Swap by swap: a nanobody against a Rieske domain

The target is a Rieske domain-containing protein from Pseudonocardiaceae: MTAETDGTWQSAGRADDVWEGEASFLRLGDGTAVLLVNTGGTVKAFRGLCPHQGNTLDDADFDGEIITCLAHMWEFDAGTGAGVNPTTTCLPEYPSEIRDGELYVRTPVSASQKASVE

The starting nanobody, numbered sequentially along its chain: QVQLQESGGGLVQAGGSLRLSCAASGRTFSIKRIGWFRQAPGKEREFVATIYLRGGRTYYTDSVKGRFTISRDNAKNTVYLQMNSLKPDDTAVYYCAAGLSFIGLFHRPEAYDYWGQGTQVTVSS

Backbone model:
Amino acid sequence: MTAETDGTWQSAGRADDVWEGEASFLRLGDGTAVLLVNTGGTVKAFRGLCPHQGNTLDDADFDGEIITCLAHMWEFDAGTGAGVNPTTTCLPEYPSEIRDGELYVRTPVSASQKASVE
Amino acid sequence: QVQLQESGGGLVQAGGSLRLSCAASGRTFSIKRIGWFRQAPGKEREFVATIYLRGGRTYYTDSVKGRFTISRDNAKNTVYLQMNSLKPDDTAVYYCAAGLSFIGLFHRPEAYDYWGQGTQVTVSS
Repeated sequence: MTAETDGTWQSAGRADDVWEGEASFLRLGDGTAVLLVNTGGTVKAFRGLCPHQGNTLDDADFDGEIITCLAHMWEFDAGTGAGVNPTTTCLPEYPSEIRDGELYVRTPVSASQKASVE
Repeated sequence: QVQLQESGGGLVQAGGSLRLSCAASGRTFSIKRIGWFRQAPGKEREFVATIYLRGGRTYYTDSVKGRFTISRDNAKNTVYLQMNSLKPDDTAVYYCAAGLSFIGLFHRPEAYDYWGQGTQVTVSS
């Protein structure tokens, strides 16, 4: 069993609200920024912050295949999160599940709880 | 800072065709996506089609697939909606809308920042 066996599962809305070719930015109940993307009929949840300097992706470009953070024009594959330019980075994907049509997204609980004590 | 003007609406017999135009002016460099919506009397504004201005990808609501085509002319800052095989159920005011962000649900009006005033399309049986 890994050290991170539990996460916090939170609703990110209805899975069928995000149509193929759409990207939607939202904050989960705990404030975590998430970018939901549907590139092939399956909704995936990525970290909603650009890995460069943490800019939110609510104003990113998205052409149906590539997500572009407009702060410094970093590009990511919308299906995988992998960096396209530069190739050395990524948008991390959060685990997600559909439960009775509702999309649930898991975020790490331990780092968030420790940060809030400060 | 963006103005949109629809044109090309009118009265047409069922089975006929119309081409709507959406002419953009102002700070057109900021437009990322153009969508067409329509609203029949007593109904909510509904999504028809959208085009991403980078890459040119298009999406359509199911009821118009195969009959309507969205396209653009970059030189004229104009997006078109070619409507073929028109049906009485297509009768509505048609609006074009411009989104300044690619993020958002393109089938929802909330994803668009500027709207034209609309053009009436009436399809008689």

All structures and binding effects here come from computation, not measurement.

Up, down, or flat: predicted binding after the nanobody swap Phe106Leu?

Result: Far down from the parent, the best design so far, which stays in place unless a variant beats it. In the binder's CDR3 loop, Phe106 lies against target Gly21 and Glu22. Leucine keeps the backbone hydrogen bond and packing with Glu22 but loses Gly21. Glycine's exposed backbone probably suits a flat ring better.

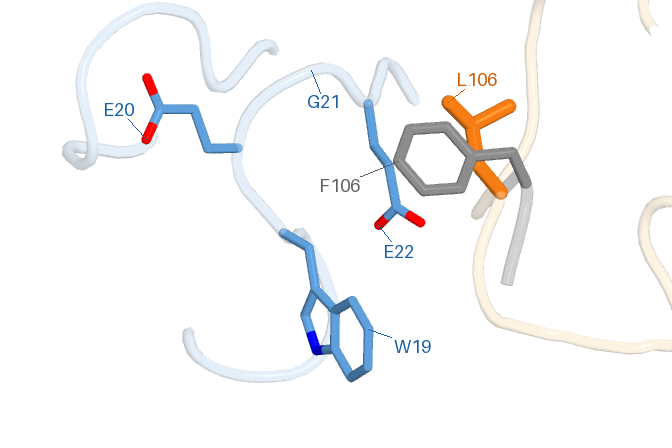
Phe106Leu near target Gly21 and Glu22, with the old side chain gray, the new one orange and target residues blue. The close-ups each come from a single predicted structure, whose polar contacts are dashed; the text goes by what most predictions agree on, which may be fewer bonds.

Predict the direction in which Tyr52Asp shifts affinity for the target.

Result: Downward; affinity likely drops. Tyr52, in CDR2, hydrogen-bonds to the backbone of target Gly21 and rests on Phe62 and Asp63. Aspartate makes no lasting contact, probably being too short and poorly suited to an acidic surface.

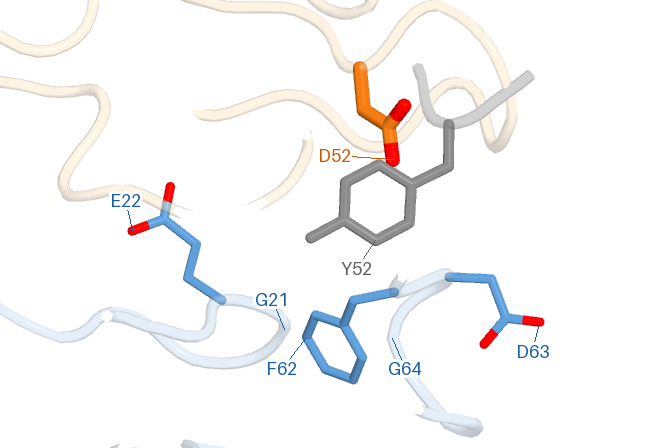
Tyr52Asp near target Gly21, Phe62 and Asp63.

Is the Arg108Val variant predicted to bind the target more strongly?

Result: No, it appears comparable, so the parent stays. Valine gives up the salt bridge from this CDR3 position to target Asp17 and puts nothing in its place, suggesting that this charge pair adds little.

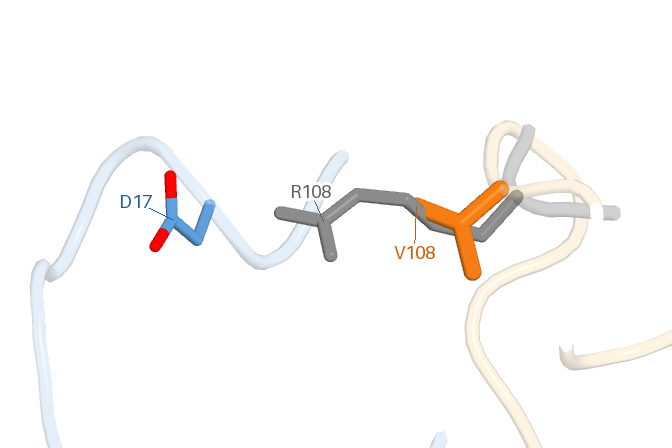
Arg108Val near target Asp17.

How is Tyr52Gly/Leu105Val predicted to change binding?

Result: It erodes modelled binding. Glycine loses the contacts of Tyr52, while in CDR3 valine trades leucine's hold on target Val18, Glu22 and Ser24 for Asp17. Binder Arg33 gains a salt bridge to target Glu22, but binder Phe106 loses its backbone bond there. Either shortened side chain could be responsible.

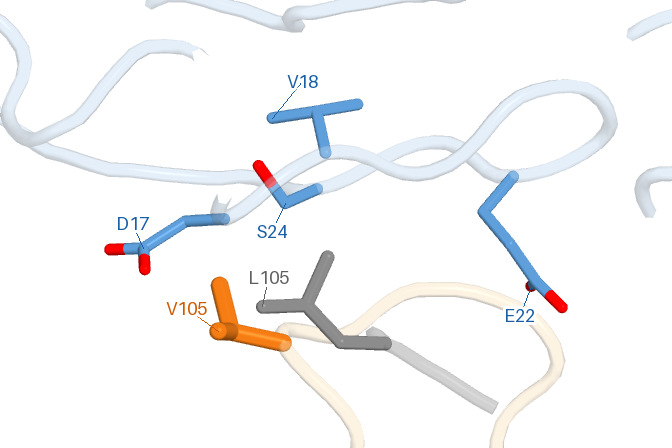
Leu105Val near target Asp17, Val18, Glu22 and Ser24.

What is the expected binding outcome of Tyr59Ser/Ile103Leu?

Result: Probably much diminished binding. In CDR2, serine loses the contact Tyr59 makes with target Gly21. In CDR3, Ile103 nestles among target Ala23, Ser24, Phe25, Leu35, Asp58 and Ala60, and leucine misses Ser24 and Phe25. Binder Phe106 also loses its packing. This variant alone cannot separate the two swaps.

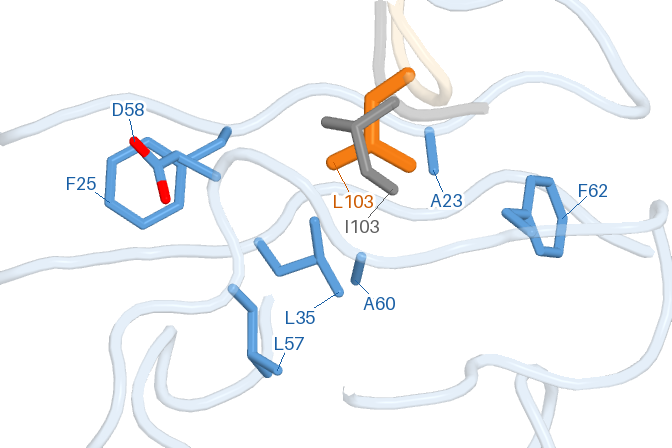
Ile103Leu near target Ala23, Phe25, Leu35 and Ala60.

Up, down, or flat: predicted binding after Arg54Tyr/Tyr59Phe?

Result: Down. Arg54, in CDR2, forms a salt bridge with target Asp61 and a hydrogen bond with Thr68, whereas tyrosine only grazes Asp63. Phe59 keeps target Gly21 and adds Glu20. Position 54 shows the clearer contact loss, but the missing hydroxyl at 59 could also matter.

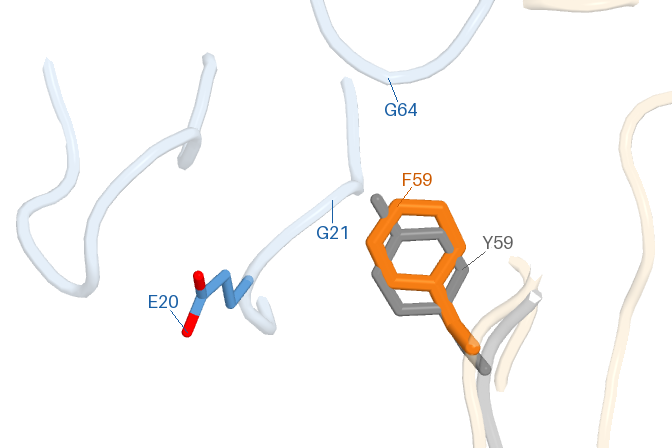
Tyr59Phe near target Glu20 and Gly21.

Predict the direction in which Arg57Tyr shifts affinity.

Result: Downward; affinity likely falls. Tyrosine at this CDR2 position still lies against target Gly64, but a neutral ring cannot reproduce arginine's salt bridge to Glu65. The lost charge is the likely cause.

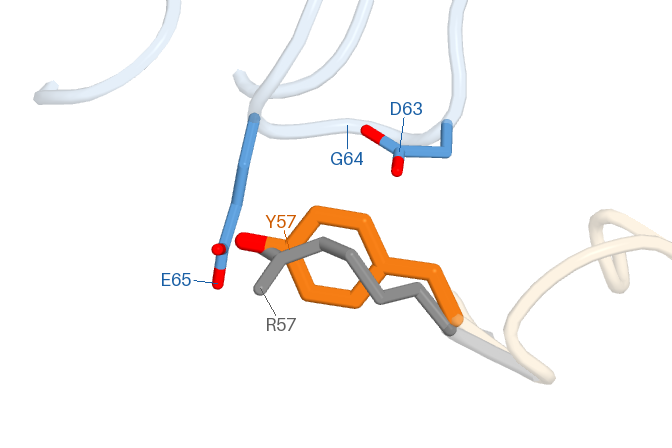
Arg57Tyr near target Gly64 and Glu65.

Is the Leu105Pro/His107Tyr variant predicted to bind more strongly?

Result: No, it appears to bind far more weakly. In the parent's CDR3, Leu105 covers target Val18, Glu22 and Ser24, while His107 touches Trp19 and hydrogen-bonds to Glu22. The variant cannot be placed reliably on the target, so its contacts are unknown. Proline might distort the loop, or tyrosine might fit poorly.

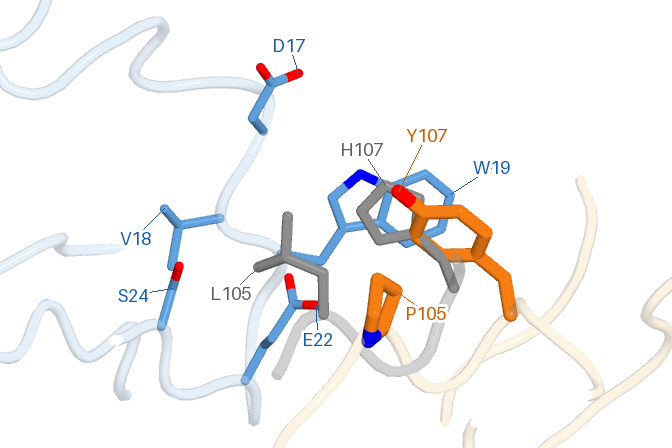
Leu105Pro/His107Tyr near target Val18, Trp19, Glu22 and Ser24.

How is Phe106Gln predicted to change binding?

Result: It erodes modelled binding. Like leucine, glutamine keeps target Glu22 but loses Gly21, and neighboring binder His107 loses its backbone bond and packing with Glu22. With both a greasy and a polar replacement falling short, the ring's shape seems important.

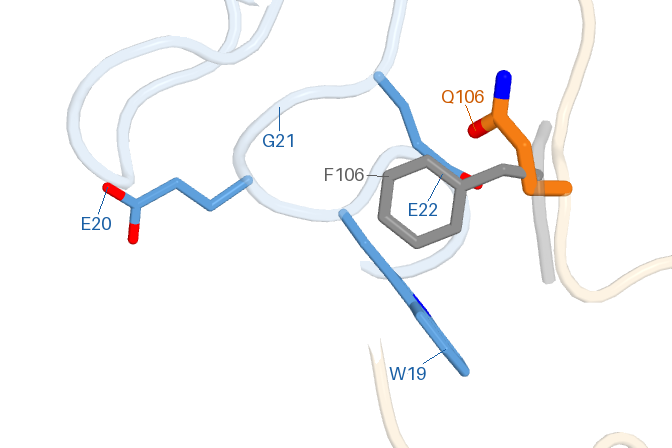
Phe106Gln near target Gly21 and Glu22.

What is the expected binding outcome of Ile103Leu alone?

Result: Probably unchanged binding, and the parent stays. Leucine retains target Ala23, Leu35 and Asp58 while losing Ser24, Phe25 and Ala60. A similarly sized aliphatic side chain apparently suffices in this largely hydrophobic patch. That points to Tyr59Ser, alone or in combination, as the source of the earlier large drop.

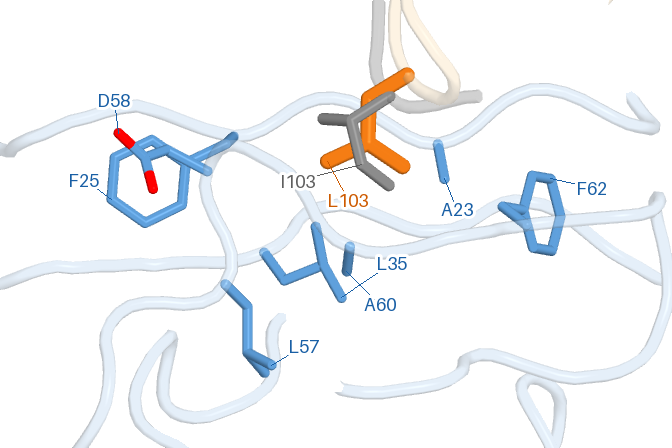
Ile103Leu near target Ala23, Phe25, Leu35 and Asp58.

Up, down, or flat: predicted binding after Ser101Arg?

Result: Up, and this variant becomes the parent. Ser101, in CDR3, only brushes target Asp58 and Asp59. Arginine reaches far enough to hydrogen-bond to the Asp58 backbone, and its positive charge plausibly suits this acidic loop. Binder Ile103 also gains contact with target Phe62.

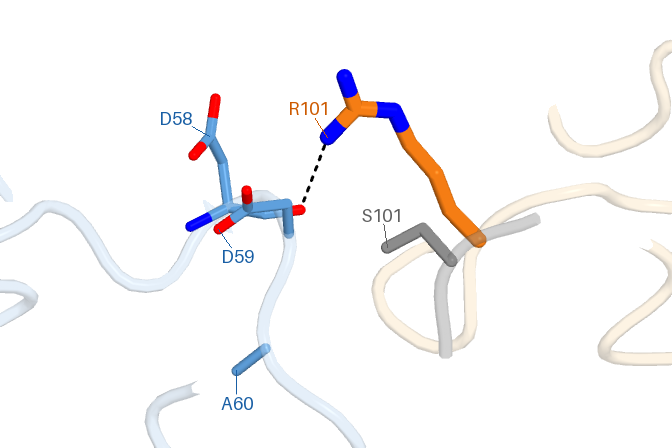
Ser101Arg near target Asp58, Asp59 and Ala60.

Predict the direction in which Phe102Tyr/Leu105Ile shifts affinity.

Result: Steeply downward; affinity likely drops far below the new parent's. In CDR3, Phe102 lies on target Asp61 and Phe62, and tyrosine keeps only Asp61. Ile105 touches the same residues as leucine, though binder Phe106 loses target Gly21. These modest contact changes do not explain so large a fall.

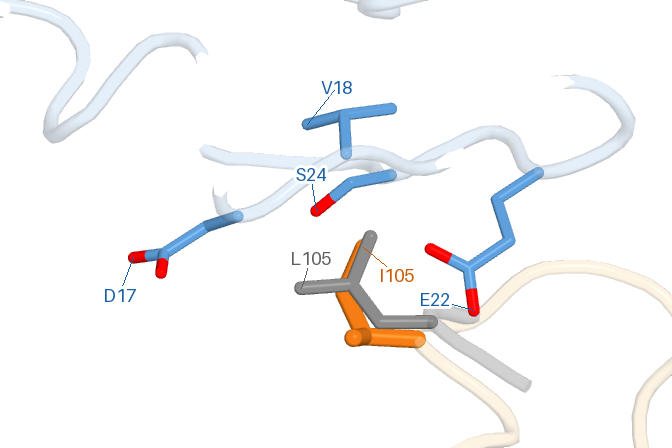
Leu105Ile near target Val18, Glu22 and Ser24.

Is the Tyr59Trp/Ile103Phe variant predicted to bind more strongly?

Result: No, it appears to bind much more weakly. Tyr59 touches target Glu20 and Gly21 in this parent, and tryptophan exchanges Glu20 for Gly64. Phe103 stays in the hydrophobic patch but loses target Ser24 and Phe25. Either larger ring may be too bulky for its site.

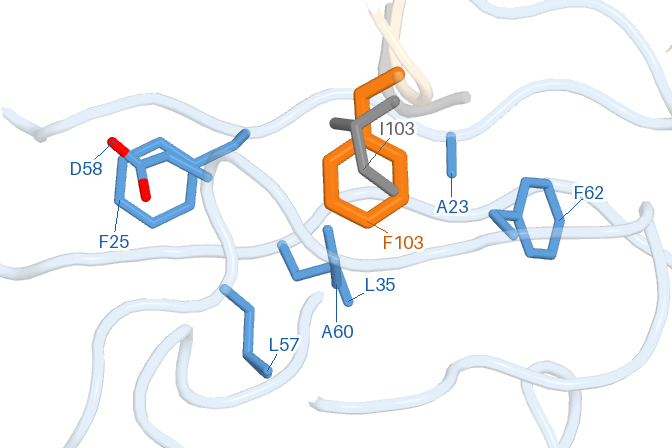
Ile103Phe near target Ala23, Phe25, Leu35 and Phe62.

How is Tyr59Ile/Phe102Tyr predicted to change binding?

Result: It erodes modelled binding. Ile59 leaves target Glu20 and Gly21 for Trp19. Tyr102 again misses target Phe62, touching Ala60, Asp61 and Leu70. Despite new hydrogen bonds elsewhere, binder Tyr52 loses its bond to target Gly21 and binder Arg57 its salt bridge to Glu65. The disturbed CDR2 may explain the decline.

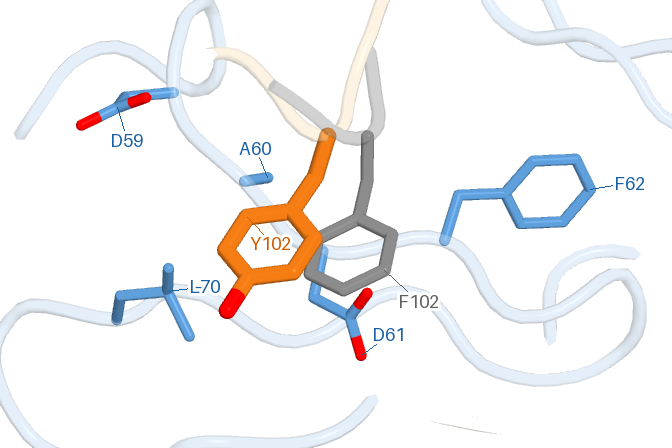
Phe102Tyr near target Ala60, Asp61, Phe62 and Leu70.

What is the expected binding outcome of Arg57Leu/Tyr59Val?

Result: Probably greatly diminished binding. Leu57 gives up arginine's backbone bond to target Asp63, its packing on Gly64 and its salt bridge to Glu65. Val59 shifts from target Glu20 and Gly21 to Trp19. Losing both the charge and the ring plausibly loosens CDR2, though the share of each is unknown.

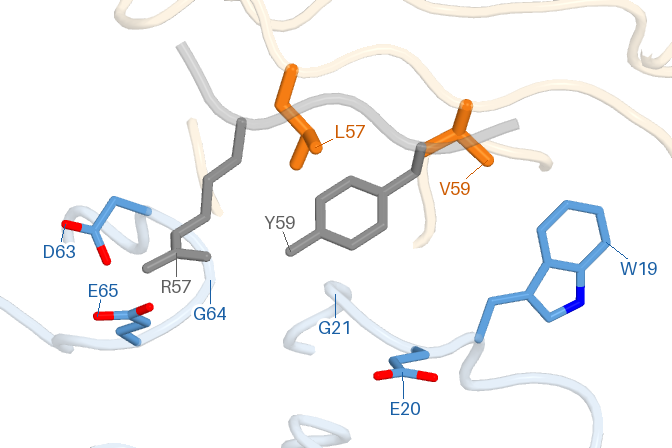
Arg57Leu/Tyr59Val near target Trp19, Gly21, Gly64 and Glu65.

Up, down, or flat: predicted binding after Arg54Ser/Phe102Ser?

Result: Up, and both swaps join Ser101Arg in the parent. Ser54 surrenders the salt bridge and only skims target Asp61 and Asp63. Ser102 keeps contact with target Phe62 and hydrogen-bonds to the backbone of Ala60 and Phe62, while binder Arg101 gains a salt bridge to target Asp58. A small hydroxyl side chain may let CDR3 settle closer, but neither swap is tested alone. The Arg54 salt bridge appears dispensable in this setting.

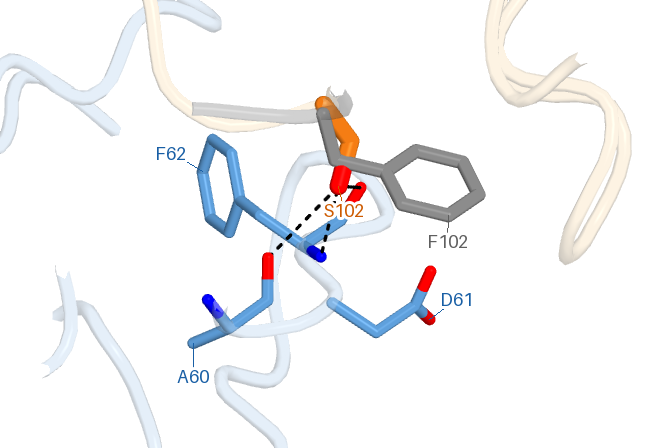
Phe102Ser near target Ala60, Asp61 and Phe62.

Predict the direction in which Arg57Lys shifts affinity.

Result: Neither direction; affinity is likely unchanged, and arginine stays. Lysine preserves the packing on target Gly64 and Glu65 and the salt bridge to Glu65, supporting the idea that positive charge matters here. Binder Arg101 loses its bonds to target Asp58 without evident cost, so those bonds may not be the whole reason for the earlier gains.

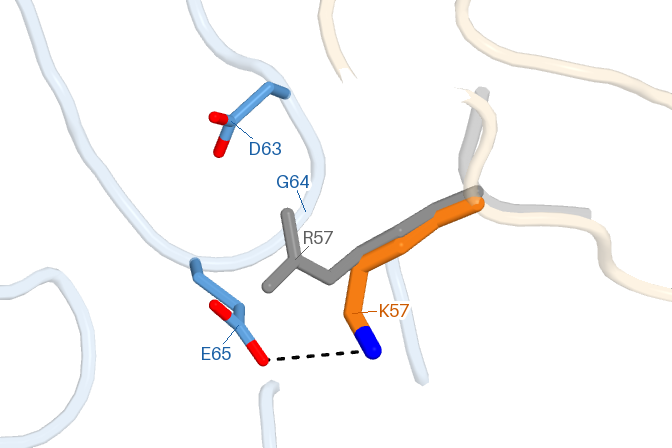
Arg57Lys near target Gly64 and Glu65.

Is the Leu105Arg/His107Tyr variant predicted to bind more strongly?

Result: No, it appears to bind far more weakly. Arg105 forms salt bridges with target Asp17 and Glu22 but leaves Val18 and Ser24. Tyr107 keeps target Trp19 and bonds to the Asp17 backbone, but loses histidine's hydrogen bonds to Glu22. The new charge pairs apparently cannot replace the original fit, and either swap could be at fault.

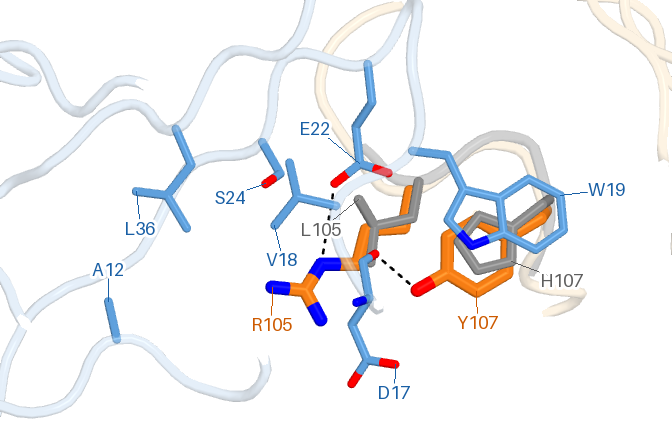
Leu105Arg/His107Tyr near target Asp17, Val18, Trp19 and Glu22.

The best design overall carries Arg54Ser/Ser101Arg/Phe102Ser and is predicted to bind far better than the start, with a confidently modelled interface: QVQLQESGGGLVQAGGSLRLSCAASGRTFSIKRIGWFRQAPGKEREFVATIYLSGGRTYYTDSVKGRFTISRDNAKNTVYLQMNSLKPDDTAVYYCAAGLRSIGLFHRPEAYDYWGQGTQVTVSS

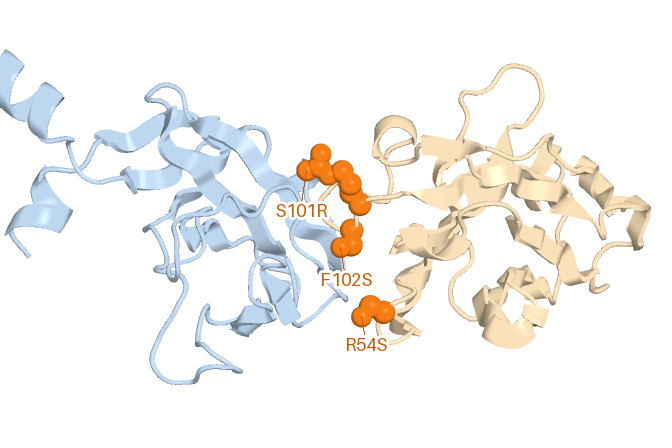
The final complex, with the target pale blue, the binder pale orange and side chains that differ from the start as orange spheres.

What does this target want from a binder?

The predictions favor a CDR3 that follows the target's Gly21 to Phe25 strand, with backbone bonds from binder Gly104 to target Ala23 and from binder Phe106 and His107 to target Glu22. They favor isoleucine or leucine at binder position 103 and phenylalanine at 106. Leu105 and His107 look worth keeping, though they are only changed in pairs of swaps. Facing the target's acidic Asp58 to Glu65 stretch, the binder does best with arginine at 101, arginine or lysine at 57, and serines at 54 and 102 taken together. Binder Tyr52 and Tyr59 flank target Gly21, and framework Phe47, never varied, rests on target Trp19.

The predictions discourage removing the ring at binder position 52 or 106, or the charge at 57. Every variant that replaces Tyr59, or carries Tyr102 or Phe103, also fares worse, always alongside another swap. Salt bridges are not equally valuable: the one to target Glu65 seems to matter, while those to Asp17 and Asp61 appear expendable, and new ones do not make up for lost packing and hydrogen bonds around Glu22.